Minibinder design against a glucose/sorbosone dehydrogenase domain-containing protein

Target sequence: MLTLLGNNRFAFAIDPKSKAVWSGGAGQDSLSGGHPYEYLDPVSTRPTPSDYGWPVCEENHVAYTQEANCSTIIIPKLVFPAYSTIIGATFYPLKLNGLPYAFPAKWRGSLFVSMRGSWHVNSSGVPWDAPHVAFVPFGLKTRMPIKSVNWGDPYSQWIEFFTGFQDAKGNRIGRCTGVAVGPKGSLFVADDTTGNIYRIRPTTANC

Starting binder: SPEFTIENLVPGSEGDSDNAKTKPVPPGLPLKINYPAIRDAVKVKIATAKADGDEELTRQLTADYEDVVRAMQ

The two are predicted to dock like this:
């Protein structure tokens, strides 16, 4: 499948129900303040070649030149703030019943996304985006984020699930890079700056 | 008690097991699960399940909501 996803740093995840391949990247670098947004989209369901507009269009059909025709580029289904640095993604499985660390039903079939955080800083020297793991609630029937894209608010479709890697002054104790579900249901988060691997599991196993 | 436990694993240990070896979480900012945001997300999922008429899912999510609220206390 030929896909035009943007510049670099691709996350990939396979939907456990639809088998769609979700992938994404940054749009065009540094061409508009706070844009382009980073994104994930079910690229395996899209026409090939899949055109997300890099380098002349933003994902919401916004052209950088008068000659560009952005009317046919794909609008992604899930967006994140510019400079988030999406590195990893995984769906929580649907069927982990009987495993000691399986997450409760509210988590199953939804998406976890690891964000390494920005290298770009605001005028006070504080990075725009903190490292964290985001959680994206999905509809079980639609297999889409429960909220549609809001191009005015790239925070609206997801929540910061696993946080605390950065303080208000921008000091960091780690950066999230990998996210995966283990064979017994725990969520694992890798941090490439410290070498730490965090396990997140239900406190009460055997539920 | 919290819904989730966060463990910092010793390199090379068997990670997803009862016998995983752990080390302290780095000092400074407390690494945490964002329970207020989870509570709010579960509330949205409840509203969706109710609108769909899915009574069993509504009951499951309502119990999950109560678990998150307890974890915040």
């Amino acid at each position: 499948m030929l896909t035009l996803l943007g510049n670099n740093r691709f996350a990939f995840a396979i939907d456990p129900k639809s088998k769609a391949v979700w992938s994404g990247g940054a749009g065009q670098d540094s061409l508009s303040g706070g844009h382009p947004y980073e994104y994930l989209d079910p690229v395996s369901t899209r026409p090939t070649p899949s055109d997300y507009g890099w380098p002349v269009c933003e994902e919401n059909h916004v052209a950088y030149t008068q000659e560009a025709n952005c009317s046919t580029i794909i609008i992604p289904k899930l967006v994140f703030p510019a400079y988030s640095t999406i590195i990893g993604a995984t769906f929580y499985p649907l069927k982990l019943n009987g495993l000691p660390y399986a997450f409760p039903a509210k988590w199953r079939g939804s998406l976890f996304v690891s964000m390494r955080g920005s290298w770009h800083v605001n005028s006070s020297g504080v990075p725009w985006d903190a490292p964290h793991v985001a959680f994206v609630p999905f509809g079980l029937k639609t297999r889409m984020p429960i909220k549609s894209v809001n191009w005015g608010d790239p925070y609206s479709q997801w929540i910061e699930f696993f946080t605390g890697f950065q303080d208000a002054k921008g000091n960091r104790i780690g950066r999230c890079t990998g996210v995966a579900v283990g064979p017994k249901g725990s969520l694992f988060v890798a941090d490439d700056t410290t070498g730490n691997i965090y396990r997140i599991r239900p406190t009460t196993a055997n539920c | 008690s919290p819904e989730f436990t966060i463990e910092n694993l010793v390199p090379g240990s068997e990670g997803d097991s009862d016998n995983a070896k752990t080390k302290p979480v780095p000092p400074g900012l407390p690494l945490k699960i964002n329970y207020p945001a989870i509570r709010d997300a579960v509330k949205v999922k409840i509203a969706t399940a109710k609108a769909d008429g899915d009574e069993e899912l509504t009951r499951q999510l309502t119990a999950d909501y109560e678990d998150v609220v307890r974890a915040m206390q």

All structures and outcomes here are computed predictions, and none has been confirmed by experiment.

What does Ile38Asn do in the binder's first helix?

Result: The variant is a poorer predicted binder. Ile38 rests against the target's Trp107, Ile159 and Phe161, whereas Asn finds no lasting partner and the binder shifts. A polar amide probably suits this hydrophobic patch poorly. The starting design remains the parent, the best design so far, on which each step builds.

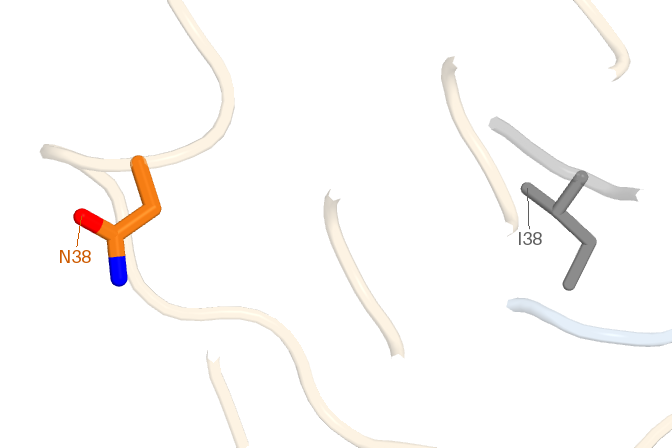
Ile38Asn with the old binder laid onto the new pose, old side chain gray and new orange; target residues, blue in the close-ups, are too distant to appear. The close-ups each come from a single predicted structure, whose polar contacts are dashed; the description keeps to bonds found in a majority of the models.

What follows from Phe4Asp, in the binder's first strand?

Result: The calculation disfavors it. Phe4 nestles among the target's Phe103, Trp107, Phe161, Ile200 and Arg201, while Asp only grazes Arg201 and Thr203. A small, charged group is unlikely to replace a ring in this largely nonpolar pocket.

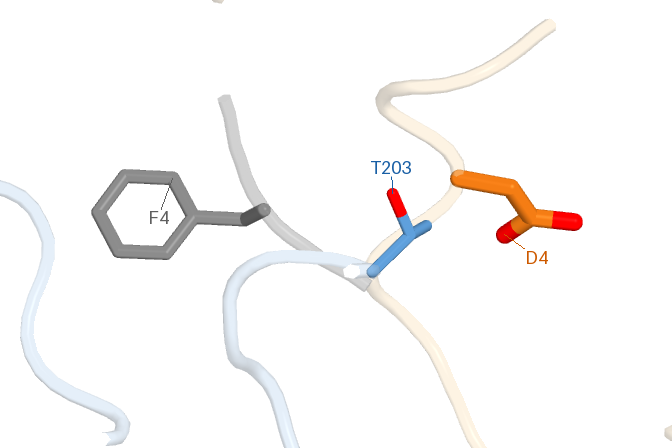
Phe4Asp near target Thr203, with the old binder laid onto the new pose.

How does Thr5Ile + Leu31Ile, one replacement in each strand, compare?

Result: Predicted affinity is about the same, so the parent stays. Ile5 gives up hydrogen bonds to target Thr203 but keeps the backbone pairing with Arg201. Ile31 still lies against the target's Phe162, Phe165 and Tyr198, though no longer Gly164 or Ile173.

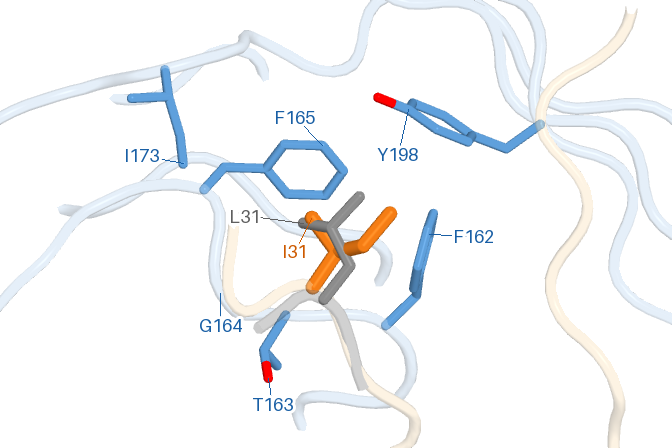
Leu31Ile beside target Phe162, Phe165, Ile173 and Tyr198.

What happens with Glu7Trp + Lys32Gln, also in the strands?

Result: The calculation is indifferent, and neither is kept. Trp7 loses the salt bridges to the target's Arg199 and Arg201 but still lies against both, and stacking on arginine may compensate. Gln32 preserves the backbone hydrogen bond to target Thr163.

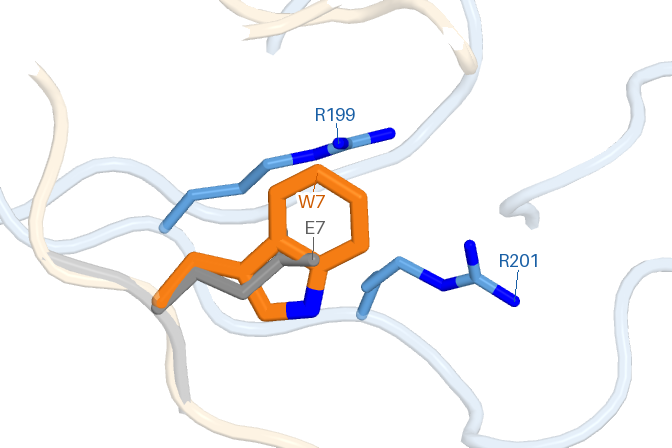
Glu7Trp beside target Arg199 and Arg201.

How does Glu3Gln + Glu7Asp, in and just before the first strand, fare?

Result: No real change in affinity is expected, and the parent stands. Gln3 loses the salt bridge to target Lys106, which therefore seems dispensable. The shorter Asp7 still pairs its charge with the target's Arg199 and Arg201.

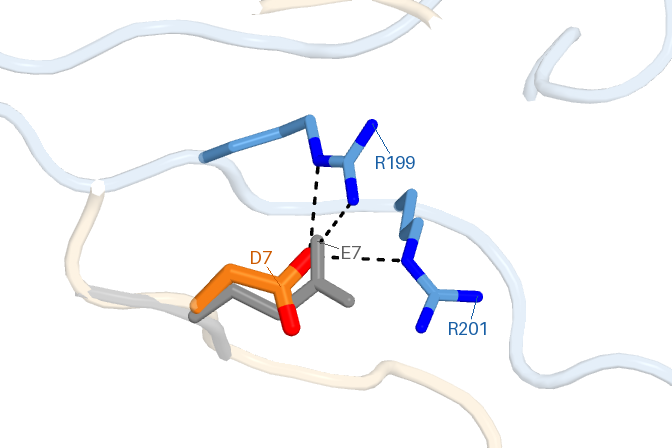
Glu7Asp beside target Arg199 and Arg201.

What about Leu9Gln + Asp64Asn, in a loop and the second helix?

Result: The variant is a comparable predicted binder and is set aside. Gln9 stops leaning on the target's Phe188 and Arg199 but holds its backbone bond to Ile197. Asn64 hydrogen-bonds to the backbone of target Ala105 as well as Lys106, possibly offsetting the loss.

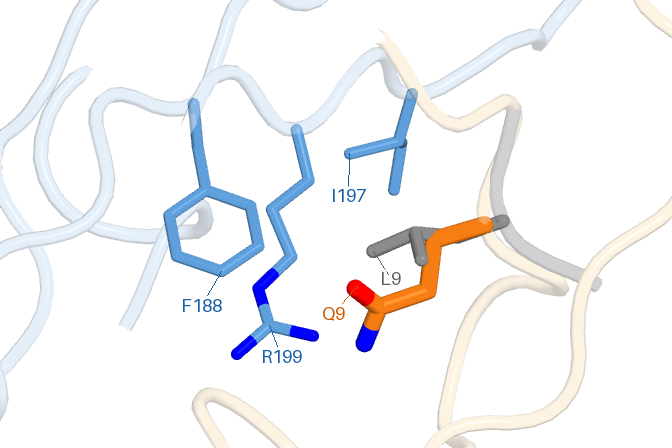
Leu9Gln near target Phe188, Ile197 and Arg199.

What comes of Gly28Ser + Leu31Ile, in and just before the second strand?

Result: The pair is favored by the calculation and becomes the parent. Gly28 has no stable partner, Ser28 only brushes target Ile173, and Ile31 covers less of the target than Leu did, so the contacts do not explain the gain. Serine might steady the loop, but it is never tested alone.

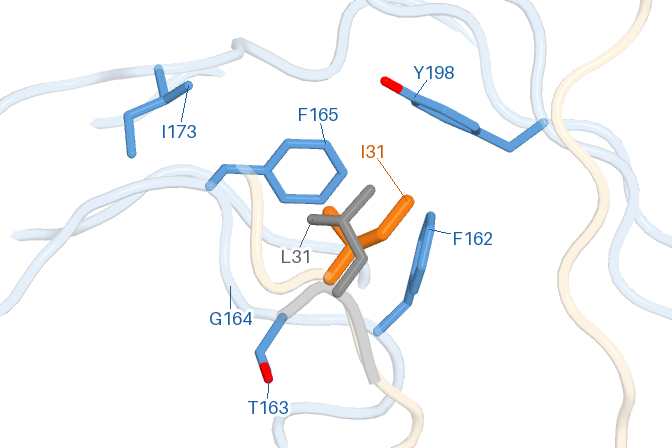
Leu31Ile among target Phe162, Thr163, Gly164, Phe165, Ile173 and Tyr198.

How does the first helix take Ile38Leu + Lys45Leu?

Result: Predicted affinity holds level, and the parent is retained. Leu38 loses target Phe161 but, unlike Asn, stays on Trp107 and Ile159, suggesting that nonpolar character matters more than exact shape. Leu45 keeps touching the target's Pro137 and Ile146 without lysine's hydrogen bond to the Lys106 backbone.

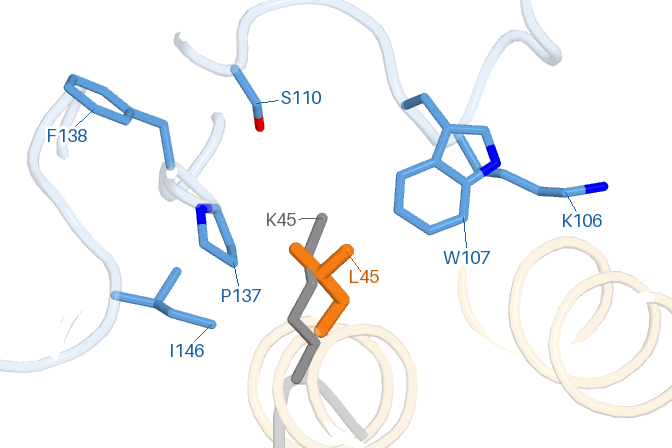
Lys45Leu near target Lys106, Pro137 and Ile146.

What does Val42Arg do in the same helix?

Result: It is expected to reduce affinity and is dropped. Both side chains lie against target Lys106, but Arg brings a positive charge close to the lysine's own, making repulsion the likely cause.

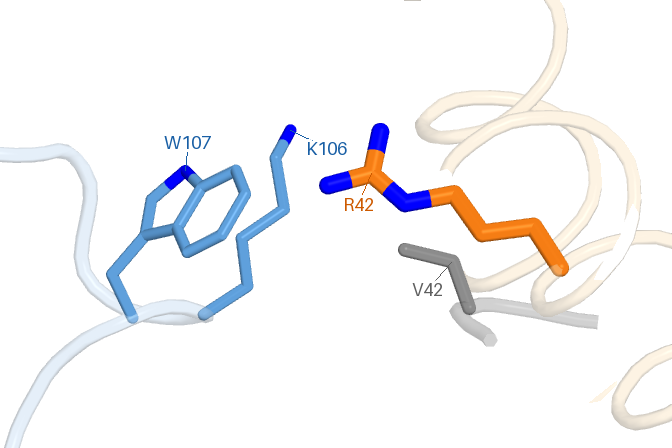
Val42Arg beside target Lys106 and Trp107.

How does Phe4Lys fare in the first strand?

Result: The calculation strongly disfavors it. No reliable bound arrangement emerges, so new contacts cannot be read. As with Asp, the probable cause is trading a ring for a charge in the target's hydrophobic pocket.

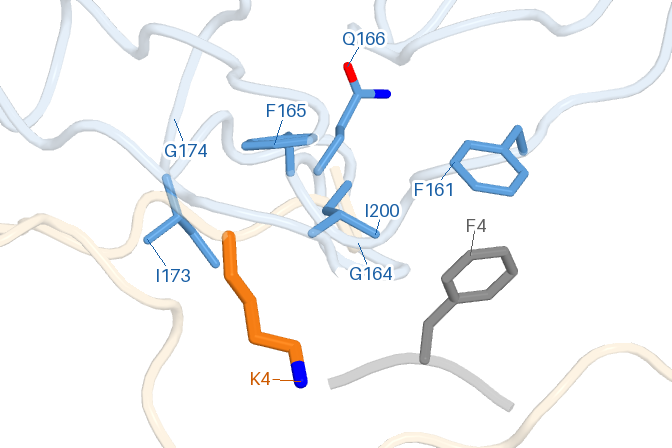
Phe4Lys laid onto the parent's pose, near target Phe161, Phe165, Ile173 and Ile200.

What is the effect of Glu3Arg + Val42Ser, both near target Lys106?

Result: Affinity is predicted to stay about the same, leaving the parent in place. Arg3 forfeits the salt bridge to Lys106 but keeps its backbone bond to target Thr203. Ser42 hardly reaches Lys106, which fits the idea that Arg42 suffered from its charge or bulk more than from losing valine.

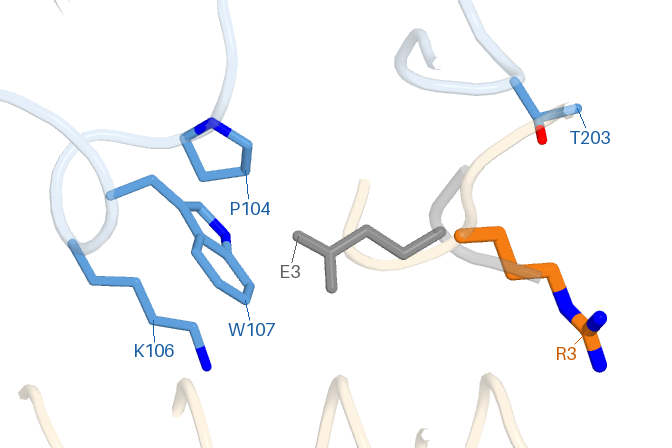
Glu3Arg near target Pro104, Lys106, Trp107 and Thr203.

What follows from Asp16Arg + Lys32Gly, in the long loop and second strand?

Result: The variant is a far poorer predicted binder, and the calculation cannot place it with confidence. In the parent, Asp16 hydrogen-bonds to target Ser186 and the backbone of Lys184 and Gly185, and forms a salt bridge with Arg199. Arg would probably crowd this niche and repel Arg199. Gly32 could also loosen the strand paired with target Thr163, so the blame cannot be assigned.

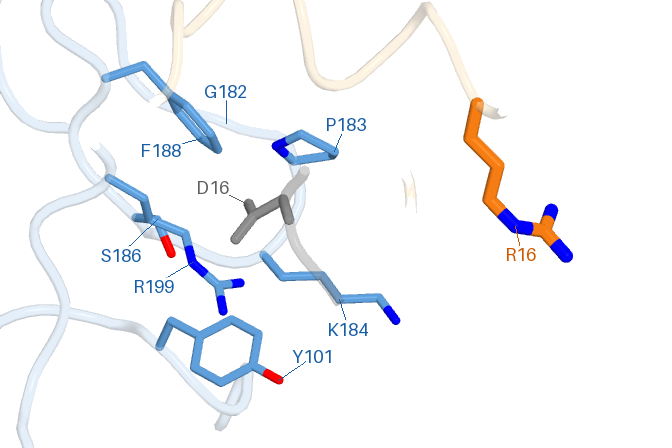
Asp16Arg laid onto the parent's pose, near target Lys184, Ser186, Phe188 and Arg199.

How does Glu7Asp + Thr48Gln, in the first strand and first helix, compare?

Result: The pair is expected to enhance affinity and is carried forward. Thr48 only skims target Ile146, while the longer Gln reaches Gly139 and Lys141 and hydrogen-bonds to the backbone of Leu140 and Lys141. Asp7 keeps the salt bridges to the target's Arg199 and Arg201. Gln48 is the likelier contributor, though it is not isolated. The second strand also appears to slide: Ile31 now meets the target's Phe161, Phe162 and Ile200, and Pro30 takes over from Lys32 in pairing with Thr163.

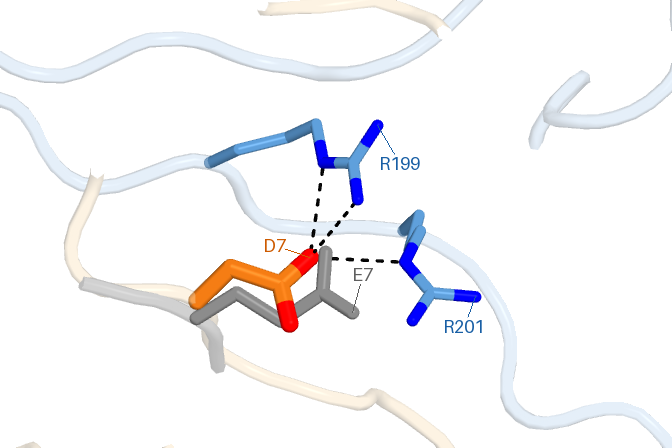
Glu7Asp with target Arg199 and Arg201.

What happens with Asp7Thr + Leu9Ile, in and just after the first strand?

Result: A large drop in affinity is predicted, and both are discarded. Thr7 retains only its backbone bond to target Arg199, with neither the salt bridges of the acids nor the side-chain packing of Trp. Ile9 keeps leucine's contacts and adds packing against target Ile197. This points toward position 7, although the branched Ile may also strain the backbone.

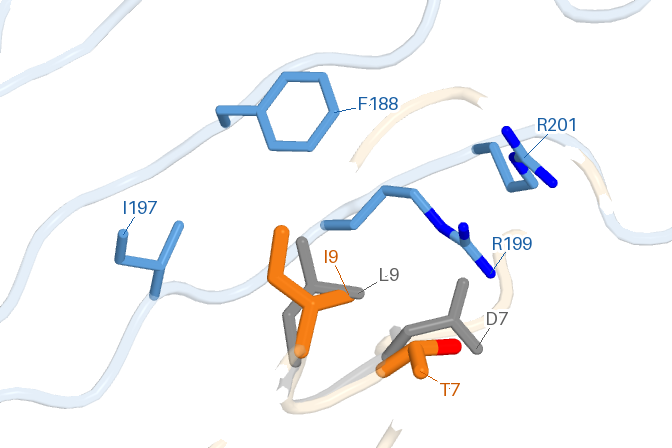
Leu9Ile and Asp7Thr near target Phe188, Ile197, Arg199 and Arg201.

How do the strands respond to Ile6Trp + Ile31Val?

Result: The pair is heavily disfavored by the calculation. Trp6 adds target Ile200 to its contacts with Phe162 and Tyr198, while Val31 loses Phe162 and Ile200 and keeps only Phe161. Nearby, binder Thr5 loses its hydrogen bonds to target Thr203. The large ring may disturb the strand, the smaller Val may leave a gap, or both.

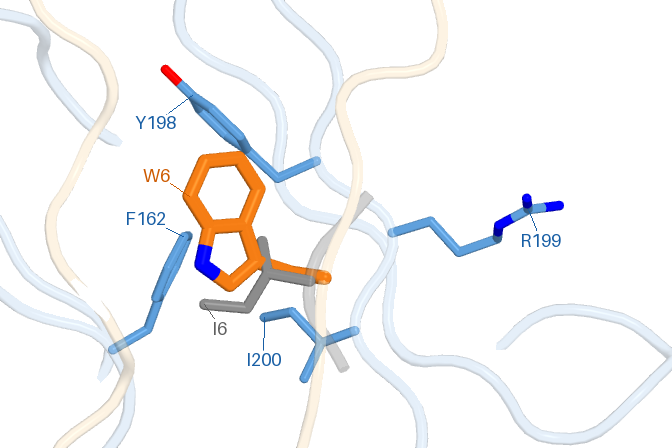
Ile6Trp beside target Phe162, Tyr198, Arg199 and Ile200.

What comes of Phe4Asp + Asp7Glu, both in the first strand?

Result: This is a much poorer predicted binder, with no dependable placement on the target. Glu7 served in earlier parents, whereas Phe4Asp was disfavored alone, so losing the ring from its pocket is the probable cause.

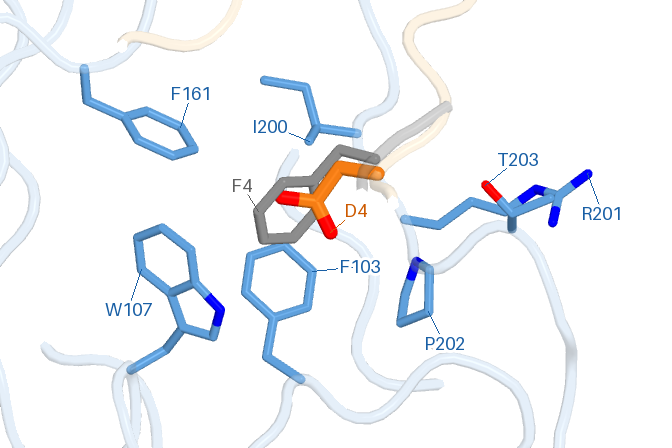
Phe4Asp among target Phe103, Trp107, Phe161 and Ile200.

What does Pro30Val do in the second strand?

Result: The variant is a better predicted binder and becomes the parent. Both residues make a backbone hydrogen bond with target Thr163, and binder Lys32 now also rests against that threonine. Valine suits a strand and has the backbone NH that proline lacks, so more regular pairing is a plausible explanation.

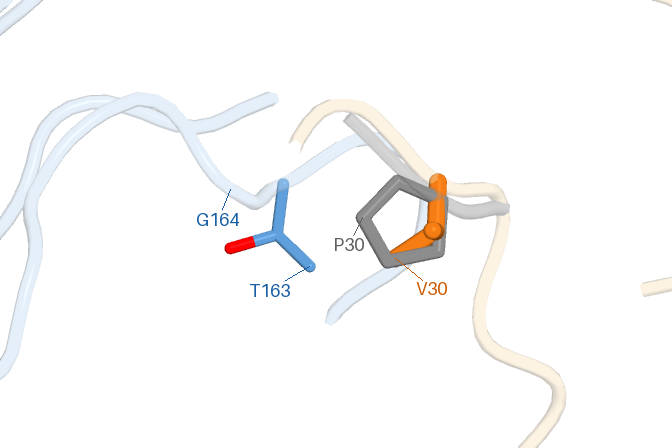
Pro30Val beside target Thr163 and Gly164.

What about Glu3Asp, near the binder's N-terminus?

Result: The calculation shows no preference, so the parent is kept. Asp3 holds the backbone bond to target Thr203 but loses the salt bridge to Lys106, which pairs with binder Asp64 instead.

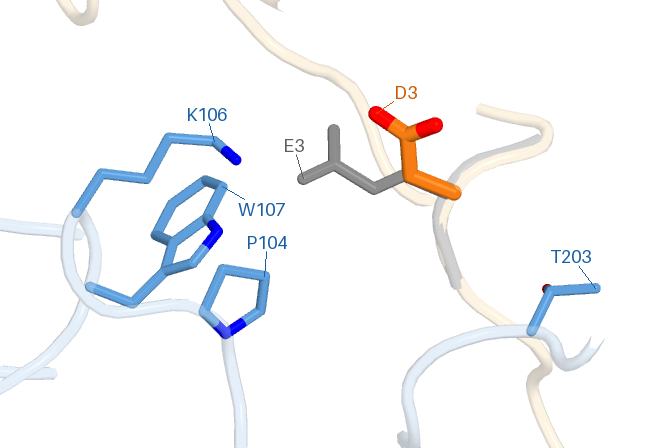
Glu3Asp near target Pro104, Lys106, Trp107 and Thr203.

The best design carries Glu7Asp + Gly28Ser + Pro30Val + Leu31Ile + Thr48Gln. It is a far better predicted binder than the starting design, and its interface is modelled with confidence.

Final binder: SPEFTIDNLVPGSEGDSDNAKTKPVPPSLVIKINYPAIRDAVKVKIAQAKADGDEELTRQLTADYEDVVRAMQ

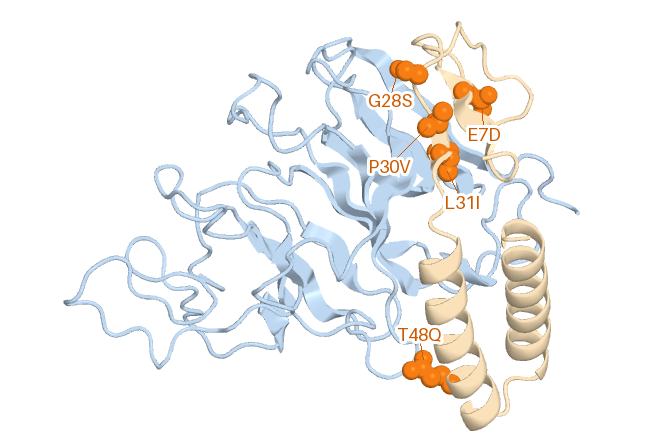
The final complex, target pale blue and binder pale orange, with side chains that differ from the start as orange spheres.

For this target, the predictions favor a binder that pairs its backbone along Ile197 to Thr203 and along Phe161 to Thr163, with a strand-forming residue such as Val at binder position 30. They favor Phe at position 4, in the pocket lined by the target's Phe103, Trp107, Phe161 and Ile200, and Ile or Leu at position 38, against target Trp107 and Ile159. Medium-sized hydrophobic side chains suit positions 6 and 31, around target Phe162.

Among polar contacts, the favored designs keep an acid at position 7 facing the target's Arg199 and Arg201, although Trp is tolerated in one pairing. They also have Asp16 in the niche at target Lys184 to Ser186, Ser28 bonded to the Gly164 backbone, and Gln48 reaching the loop around Leu140. Binder position 3 accepts varied side chains.

The predictions argue against a charge at position 4, Asn at 38, and Arg at 42 beside target Lys106. Asp16Arg + Lys32Gly, Asp7Thr + Leu9Ile and Ile6Trp + Ile31Val are strongly disfavored as pairs, with each replacement's share unresolved.